# Binding the glycine-rich loop of indolepyruvate oxidoreductase

A glycine, its backbone unshielded by any side chain, sits in a glycine-rich loop at the heart of this site on the target, bacterial indolepyruvate oxidoreductase subunit beta. Facing it is a two-helix, 92-residue minibinder.

Target: MESSGNVLFCGVGGQGIILASEILGLVLMRAGFDVKKSEVHGMAQRGGSVEAHLRYGEKVYSPLIGKGEADVVLAFEKLESLRYRRYMSEKTAVLVNTQEIFPPSVATGVEEYPRGVLETLESWGVRVYPIDAFSLARKAGEVRAVNSVLLGALSTFLPVDETLFFDVISERIPSRYKDANLKAFSLGRSGVTSRA

Starting binder: NEELEKEKRKVIKQLVLLSEDFQRKAEKHELKLSKLYGMIEEAGGDKKKKARLEKEYNKEMEKWYDVLDKFQEAFAALLARLKEVEEAIAAQ

Modelled complex:
């Protein structure tokens, strides 16, 4: 059993970041880990950025990830991934959803969503795993299951059996959506398998 | 072409407004879902309270899913239109 890990979730409010971090926390606790987490929300007038820190191990003393200590960054929105360089190092895997959600700053002075996000991440020396989670959720039959796709991708970097994820997702998702969300999870997991 | 550049700016503004509307509505629902789940866990063995809270949770999940669905449809349509306009500009 891996002894510890640090996972940073980021994106914009409403994407299911909080729900995804809660699912992971429960999965890891059921796997026998001590887990601490902390969430930071942007105010509506500040564009609504969300970050969630999750640390797990035999014993965890603080919920906050230190400088360069993220093992995985799971970015729900592509541009938001660039905000969290301080937590990254050469050990860090950055799982980045390619979905673009246009922030107010794009409207005020820029005609386009910024380019080169993935290239910028690569220039920082981190391992970059781009994920088209919208397309995979659509393939699963439920375009709204993007968070389950991303959890599936994330699961390949964690020391837990995927069946624990199936159990927790089945608890958190109403029965009529469960099959599509479990399929979305499996598609996300397949998309990054053996890259690590 | 000035008309195509105006259309491009219009579509970008629509994308930003849609994103702002999504964040406002969807974040409210997501936070309520998190709170309801915590209350369900705290209910323990109180089956009646737990069943009522689970009904509220599922109802709120449907609302959050409705916001996501409407956003994804509208956003995809606007992105496709933006690409069409950008291709038309590049063809000049």
């Amino acid at each position: 059993m891996e002894s510890s890990g640090n996972v940073l979730f980021c994106g914009v409010g409403g994407q299911g970041i909080i729900l995804a971090s809660e699912i992971l926390g429960l999965v890891l606790m059921r796997a026998g880990f001590d887990v601490k987490k902390s969430e930071v929300h942007g105010m509506a007038q500040r564009g609504g950025s969300v970050e969630a820190h999750l640390r797990y191990g035999e014993k965890v003393y603080s919920p906050l990830i230190g400088k360069g200590e993220a093992d995985v960054v799971l970015a729900f929105e592509k541009l938001e991934s660039l905000r969290y360089r301080r937590y990254m190092s050469e050990k860090t895997a950055v799982l980045v959803n390619t979905q673009e959600i246009f922030p107010p700053s794009v409207a005020t002075g820029v005609e386009e969503y910024p380019r080169g996000v993935l290239e910028t991440l690569e220039s920082w020396g981190v391992r970059v795993y781009p994920i088209d989670a919208f397309s995979l959720a659509r393939k699963a039959g439920e375009v709204r299951a993007v968070n389950s796709v991303l959890l599936g991708a994330l699961s390949t970097f964690l020391p837990v059996d995927e069946t624990l994820f199936f159990d927790v997702i089945s608890e958190r998702i109403p029965s009529r959506y469960k099959d599509a969300n479990l399929k979305a999870f499996s598609l996300g997991r397949s998309g990054v398998t053996s890259r690590a | 072409n000035e008309e195509l550049e105006k259309e491009k700016r219009k579509v970008i503004k629509q994308l930003v407004l849609l994103s702002e509307d999504f964040q406002r509505k969807a974040e409210k629902h997501e936070l309520k879902l998190s709170k309801l789940y915590g209350m369900i866990e705290e209910a323990g063995g109180d089956k009646k309270k737990k069943a009522r809270l689970e009904k509220e949770y599922n109802k709120e999940m449907e609302k959050w899913y409705d916001v996501l669905d409407k956003f994804q449809e509208a956003f995809a349509a606007l992105l496709a239109r933006l690409k069409e306009v950008e291709e038309a500009i590049a063809a000049q």

All structures and binding outcomes here are computed predictions, not laboratory measurements. Each trial edits the parent, the best binder so far, and edits carry forward only where stated.

## Around the glycine-rich loop

Problem: Does glutamate 27 to methionine make the binder stickier?

Solution: Yes, it is predicted to be stickier, and the edit carries forward. On the binder's first helix, Glu27 rests against target Gly13, while Met27 also reaches target His41 and Val50. An uncharged, greasy side chain probably suits this patch better than a carboxylate, which is costly to pull out of water.

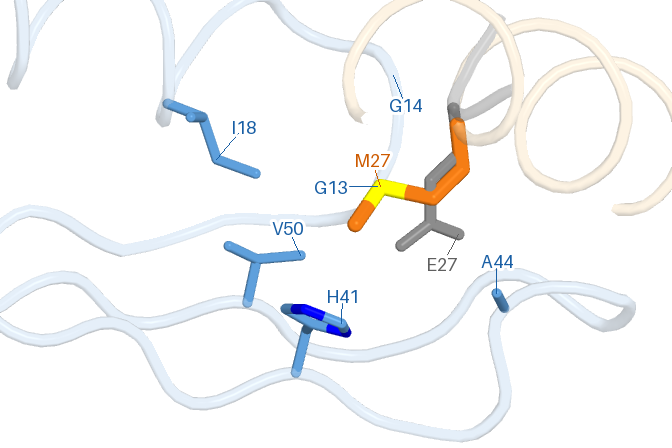
Glutamate 27 (gray) to methionine (orange), with target Gly13, His41 and Val50 in blue. Only one of the repeated predictions is pictured each time, with dashes for its possible hydrogen bonds; the discussion ignores those that don't recur across predictions.

Problem: Would I regret ordering aspartate 69 to leucine?

Solution: Not really; predicted binding is about unchanged. Either side chain lies against target Arg144 from the second helix, so the negative charge seems dispensable.

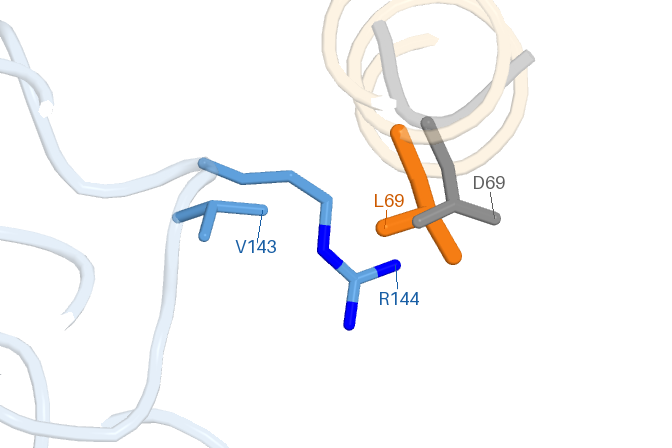
Aspartate 69 to leucine, beside target Val143 and Arg144.

Problem: How should alanine 26 to glycine rank against the parent?

Solution: Level with it, by prediction. The binder's first-helix Ala26 sits against target Gly14, which glycine only grazes. The methyl group apparently adds little.

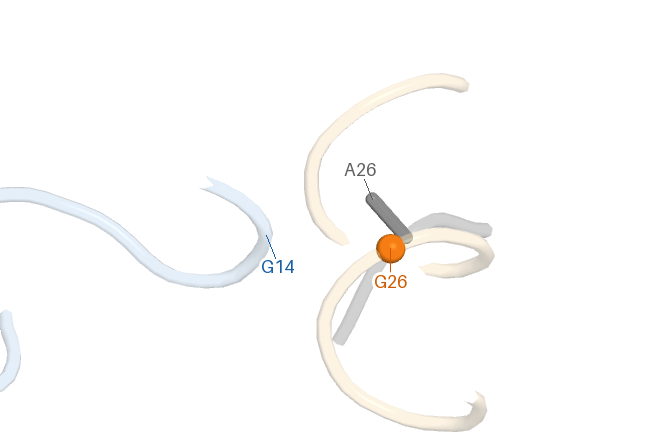
Alanine 26 to glycine, beside target Gly14.

Problem: Would arginine 24 to glutamate tighten or loosen the grip?

Solution: Neither is expected. Both residues lean from the first helix against target Arg46. Opposite charges might promise a salt bridge, but none appears.

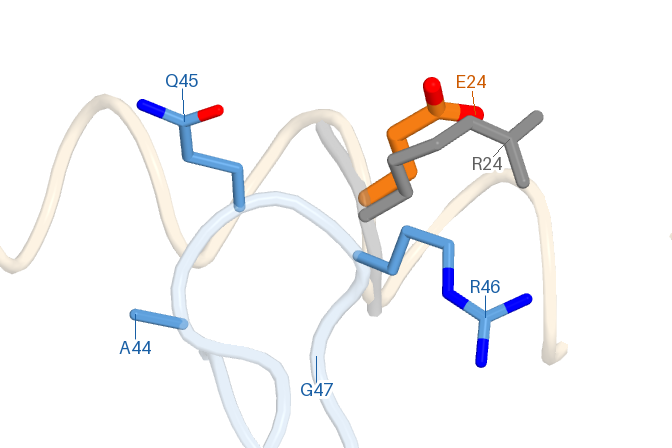
Arginine 24 to glutamate, near target Gln45 and Arg46.

Problem: Do arginine 9 to lysine and tryptophan 64 to glutamate make the binder stickier?

Solution: No, it is predicted to be far less sticky. The binder's second-helix Trp64 hydrogen-bonds to the target's Gly14 backbone and covers its Gly16 and Leu19, whereas glutamate merely brushes Gly14. On the first helix, Lys9 loses Arg9's contact with target Glu111. Losing the large ring is the likelier cause, but neither edit is tested alone.

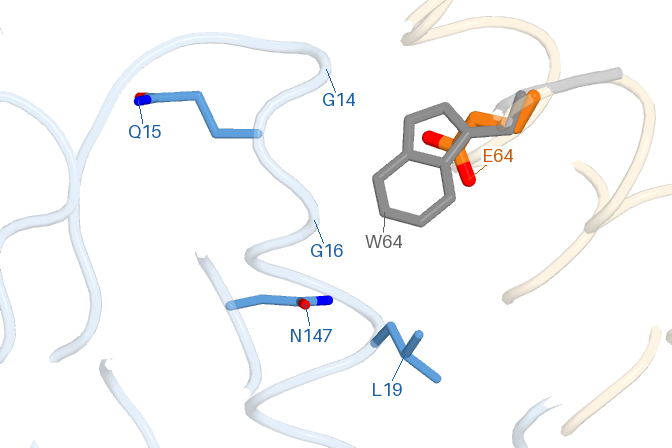
Tryptophan 64 to glutamate, with target Gly14, Gly16 and Leu19.

Problem: Is arginine 24 to glutamine an edit I'd regret ordering?

Solution: Not really; modelled binding stays much the same. Glutamine gives up target Arg46 and only skims target Gln45, again suggesting that this position matters little.

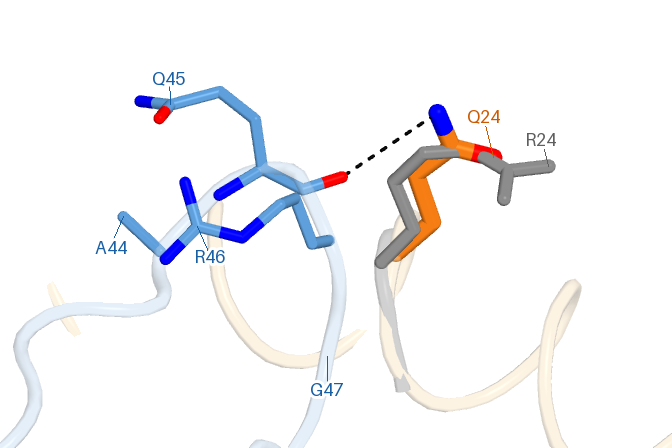
Arginine 24 to glutamine, near target Gln45 and Arg46.

Problem: Where does glutamine 23 to glutamate, combined with methionine 27 to aspartate, rank?

Solution: Below the parent in predicted binding. On the first helix, Glu23 keeps glutamine's contact with target Val12 and its hydrogen bond to the target's Gly48 backbone. Binder Asp27 retains target Gly13 but loses His41 and Val50. Acid at position 27 again looks unwelcome, though the new charge at 23 may share the blame.

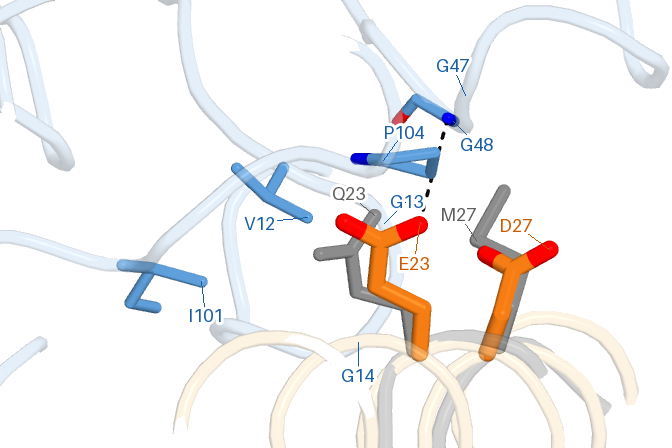
Glutamine 23 to glutamate and methionine 27 to aspartate, with target Val12, Gly13 and Gly48.

Problem: Would methionine 27 to leucine tighten or loosen the grip?

Solution: Likely neither, according to the prediction. Leucine keeps target Gly13 without reaching His41 or Val50. Methionine's advantage over glutamate may therefore owe more to being nonpolar than to those extra contacts.

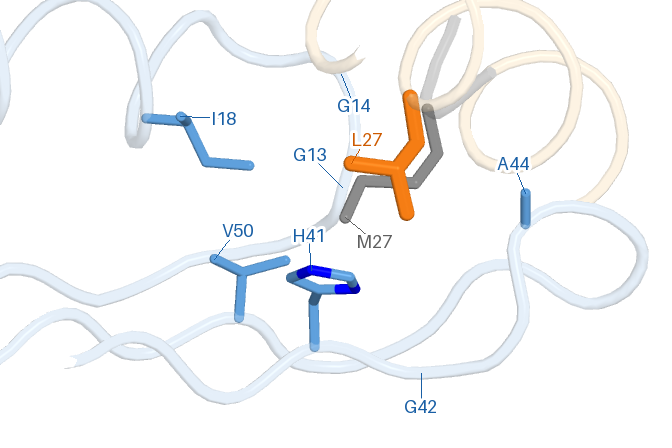
Methionine 27 to leucine, with target Gly13, His41 and Val50.

## The target's flank from Gln99 to Glu112

Problem: Does lysine 8 to leucine make the binder stickier?

Solution: No, it is modelled as about equally sticky. Early in the first helix, Lys8 forms a salt bridge with target Glu112, while leucine finds no lasting partner. Such peripheral bridges often contribute little, since water competes for both charges.

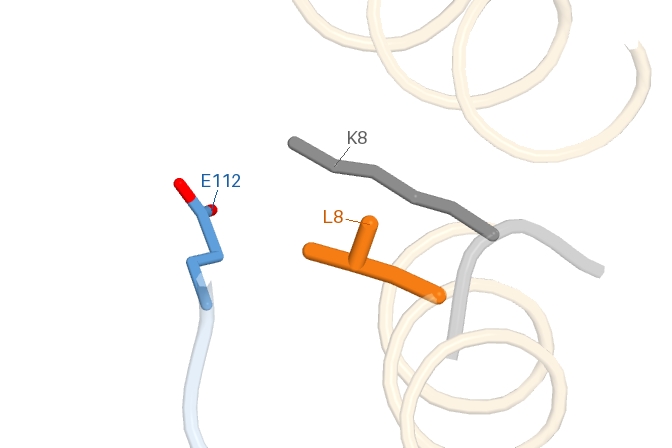
Lysine 8 to leucine, near target Glu112.

Problem: Would I regret ordering isoleucine 12 to histidine with phenylalanine 75 to leucine?

Solution: Not really; computed binding holds steady. On the first helix, His12 keeps isoleucine's contacts with target Glu111 and Glu112, adds hydrogen bonds to their backbone and meets target Phe102. On the second, Leu75 touches target Gln99 instead of Glu100, Ile101 and Phe102. A gain may offset a loss, or both edits may be neutral.

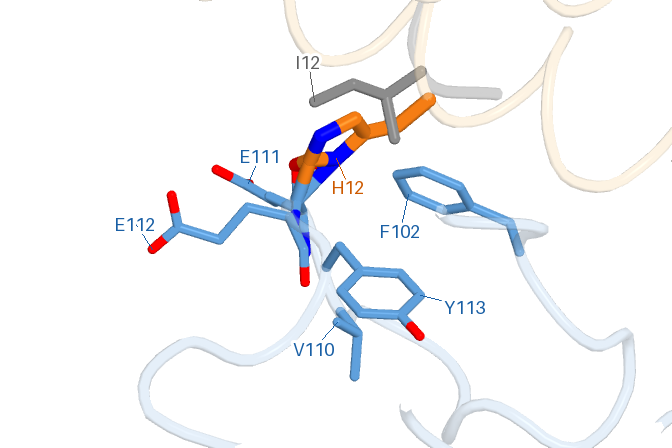
Isoleucine 12 to histidine, with target Phe102, Glu111 and Glu112.

## The target's backbone from Gly13 to Ile18

Problem: How should phenylalanine 22 to glutamate with alanine 26 to arginine rank?

Solution: Below the parent, as predicted binding goes. Both original first-helix residues lie against target Gly14. The variant docks differently: both new residues hydrogen-bond to target Ser38, Glu22 meets target Leu64, and Arg26 forms a salt bridge with target Glu51. Arginine may be too bulky for alanine's place, but the edits' effects cannot be separated.

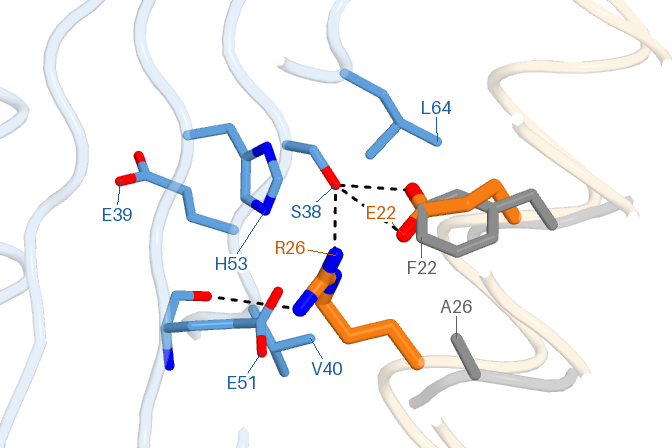
Phenylalanine 22 to glutamate and alanine 26 to arginine, with the old binder overlaid on the new pose near target Ser38, Glu51 and Leu64.

Problem: Would phenylalanine 22 to arginine tighten or loosen the grip?

Solution: Neither, in the model. Arginine trades the ring's contact with target Gly14 for a light touch along Gly13 to Gln15, so an aromatic residue seems optional here.

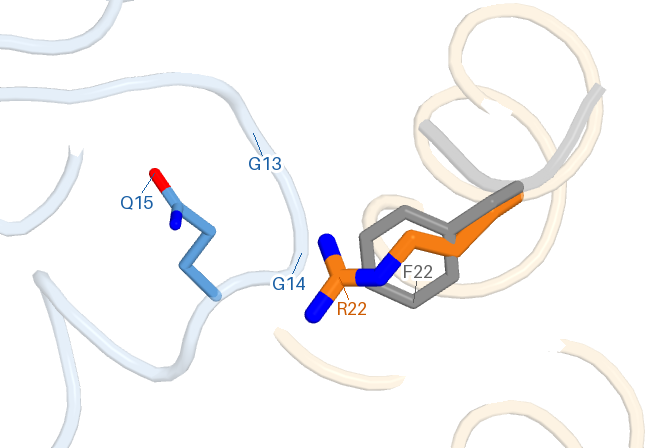
Phenylalanine 22 to arginine, beside target Gly13, Gly14 and Gln15.

Problem: Does glutamate 30 to tryptophan make the binder stickier?

Solution: No, it is expected to be far less sticky. From the first helix, Glu30 hydrogen-bonds to the backbone of target Gly14, Gly16, Ile17 and Ile18, where the loop enters a helix. Backbone NH groups in such places often cradle an anion, and bulky, neutral tryptophan probably cannot fill that role. The variant cannot be placed reliably on the target, so its contacts are unknown.

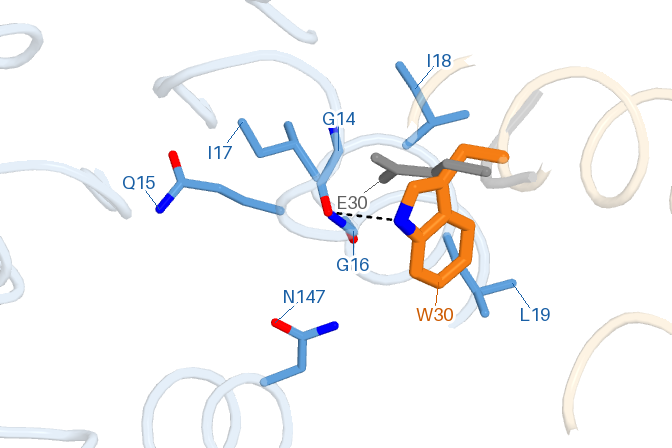
Glutamate 30 to tryptophan, with target Gly14, Gly16, Ile17 and Ile18.

## The target's helical face and surrounding loops

Problem: Is tyrosine 37 to phenylalanine something I'd regret ordering?

Solution: No, it improves predicted binding and carries forward. On the first helix, Tyr37 touches target Glu22 and Arg172. Phe37 keeps both and settles against target Leu19, Ile23 and Leu26, while binder Glu41 gains a salt bridge with target Arg172. Shedding the hydroxyl plausibly lets the ring fit this hydrophobic patch more closely.

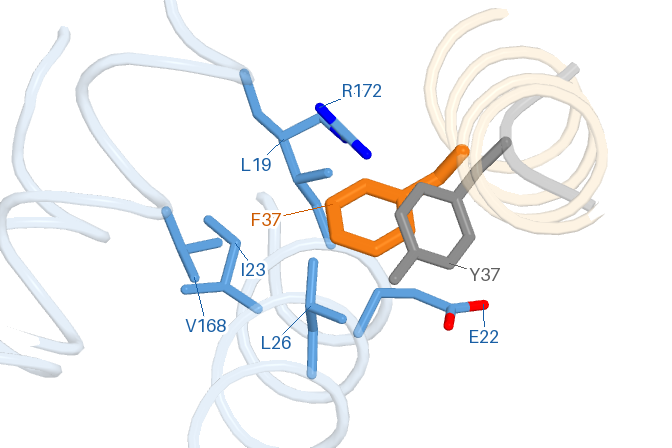
Tyrosine 37 to phenylalanine, with target Leu19, Glu22, Ile23, Leu26 and Arg172.

Problem: How does aspartate 69 to leucine rank against this new parent?

Solution: Level with it in the prediction. As before, leucine simply takes over aspartate's contact with target Arg144.

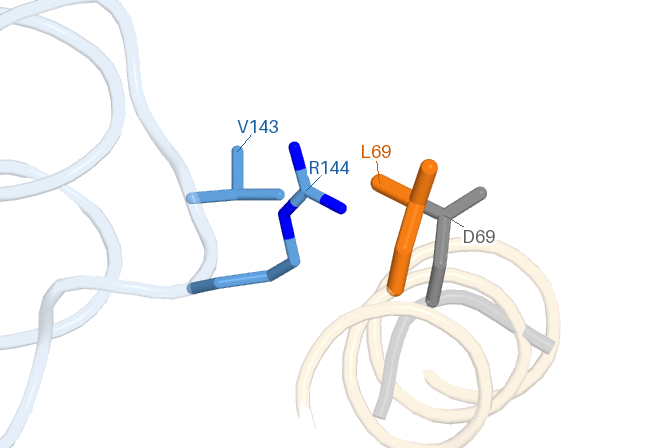
Aspartate 69 to leucine, next to target Val143 and Arg144.

Problem: Would glutamine 23 to methionine tighten or loosen the grip?

Solution: Probably neither; the computed grip is similar. Methionine stays against target Val12 and Pro104 and touches target Gly48 without glutamine's hydrogen bond. That bond may be worth little, or nonpolar contact may compensate.

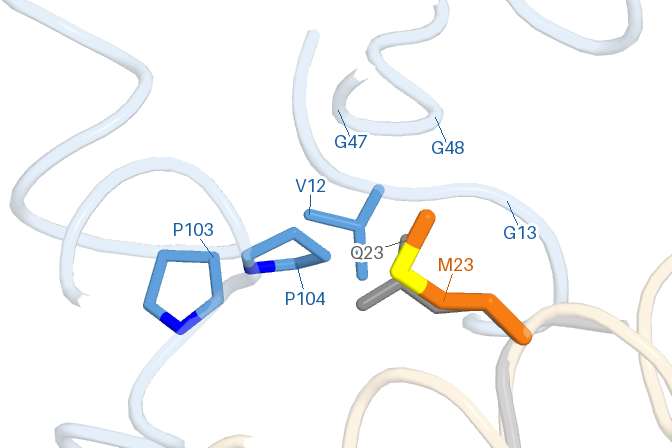
Glutamine 23 to methionine, with target Val12, Gly48 and Pro104.

Problem: Do aspartate 69 to leucine and phenylalanine 75 to asparagine make the binder stickier?

Solution: Yes, it is predicted to be stickier, and both edits are kept. Binder Leu69 still rests on target Arg144. Binder Asn75 exchanges the ring's contacts with target Glu100, Ile101 and Phe102 for a hydrogen bond to the Glu100 backbone. Nearby, binder Gln72 gains target Val143, and binder Ala76 gains target Phe134. Since Leu69 alone is neutral on this parent, the gain points to Asn75, possibly in partnership with it. A smaller, polar residue may let the second helix seat better.

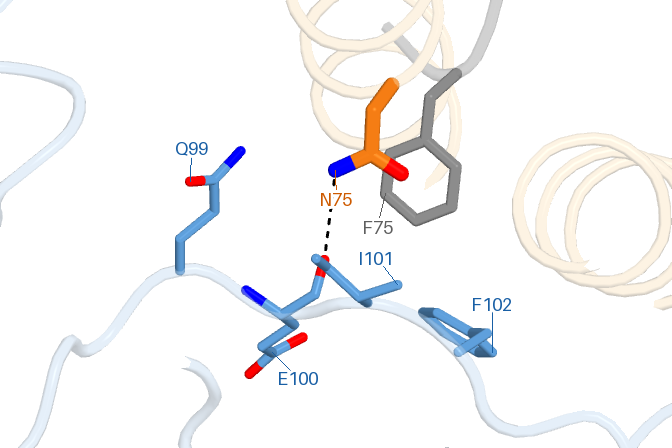
Phenylalanine 75 to asparagine, with target Gln99, Glu100, Ile101 and Phe102.

## The whole interface

The best design carries Met27, Phe37, Leu69 and Asn75. Its interface is confidently modelled, and its predicted binding ranks far above that of the start.

Best binder: NEELEKEKRKVIKQLVLLSEDFQRKAMKHELKLSKLFGMIEEAGGDKKKKARLEKEYNKEMEKWYDVLLKFQEANAALLARLKEVEEAIAAQ

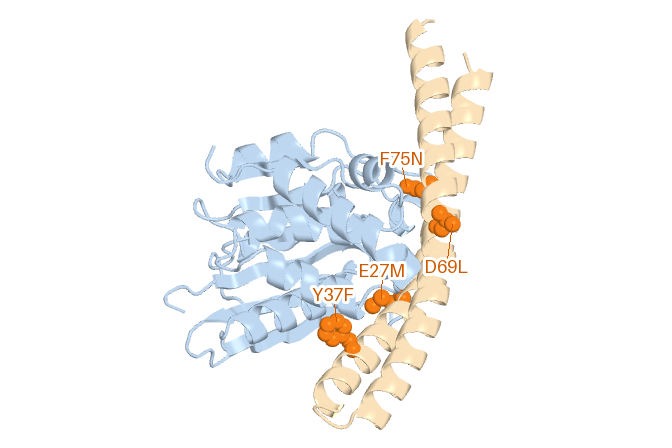
The whole complex, with the target pale blue, the binder pale orange and side chains that differ from the start as orange spheres.

The predictions favor a binder anchored on the target's glycine-rich loop, with Glu30 offering a carboxylate to the backbone and, judging from a paired edit, Trp64 laying its ring alongside. They also favor methionine or leucine at binder position 27, phenylalanine over tyrosine at 37, and a small hydrogen-bonding asparagine at 75, at least alongside Leu69. Binder positions 8, 22, 23, 24 and 69 tolerate the single edits tried, and 26 accepts alanine or glycine.

The predictions argue against replacing the binder's Glu30 or Trp64, against an acid at 27, and against pairing glutamate at 22 with a bulky arginine at 26.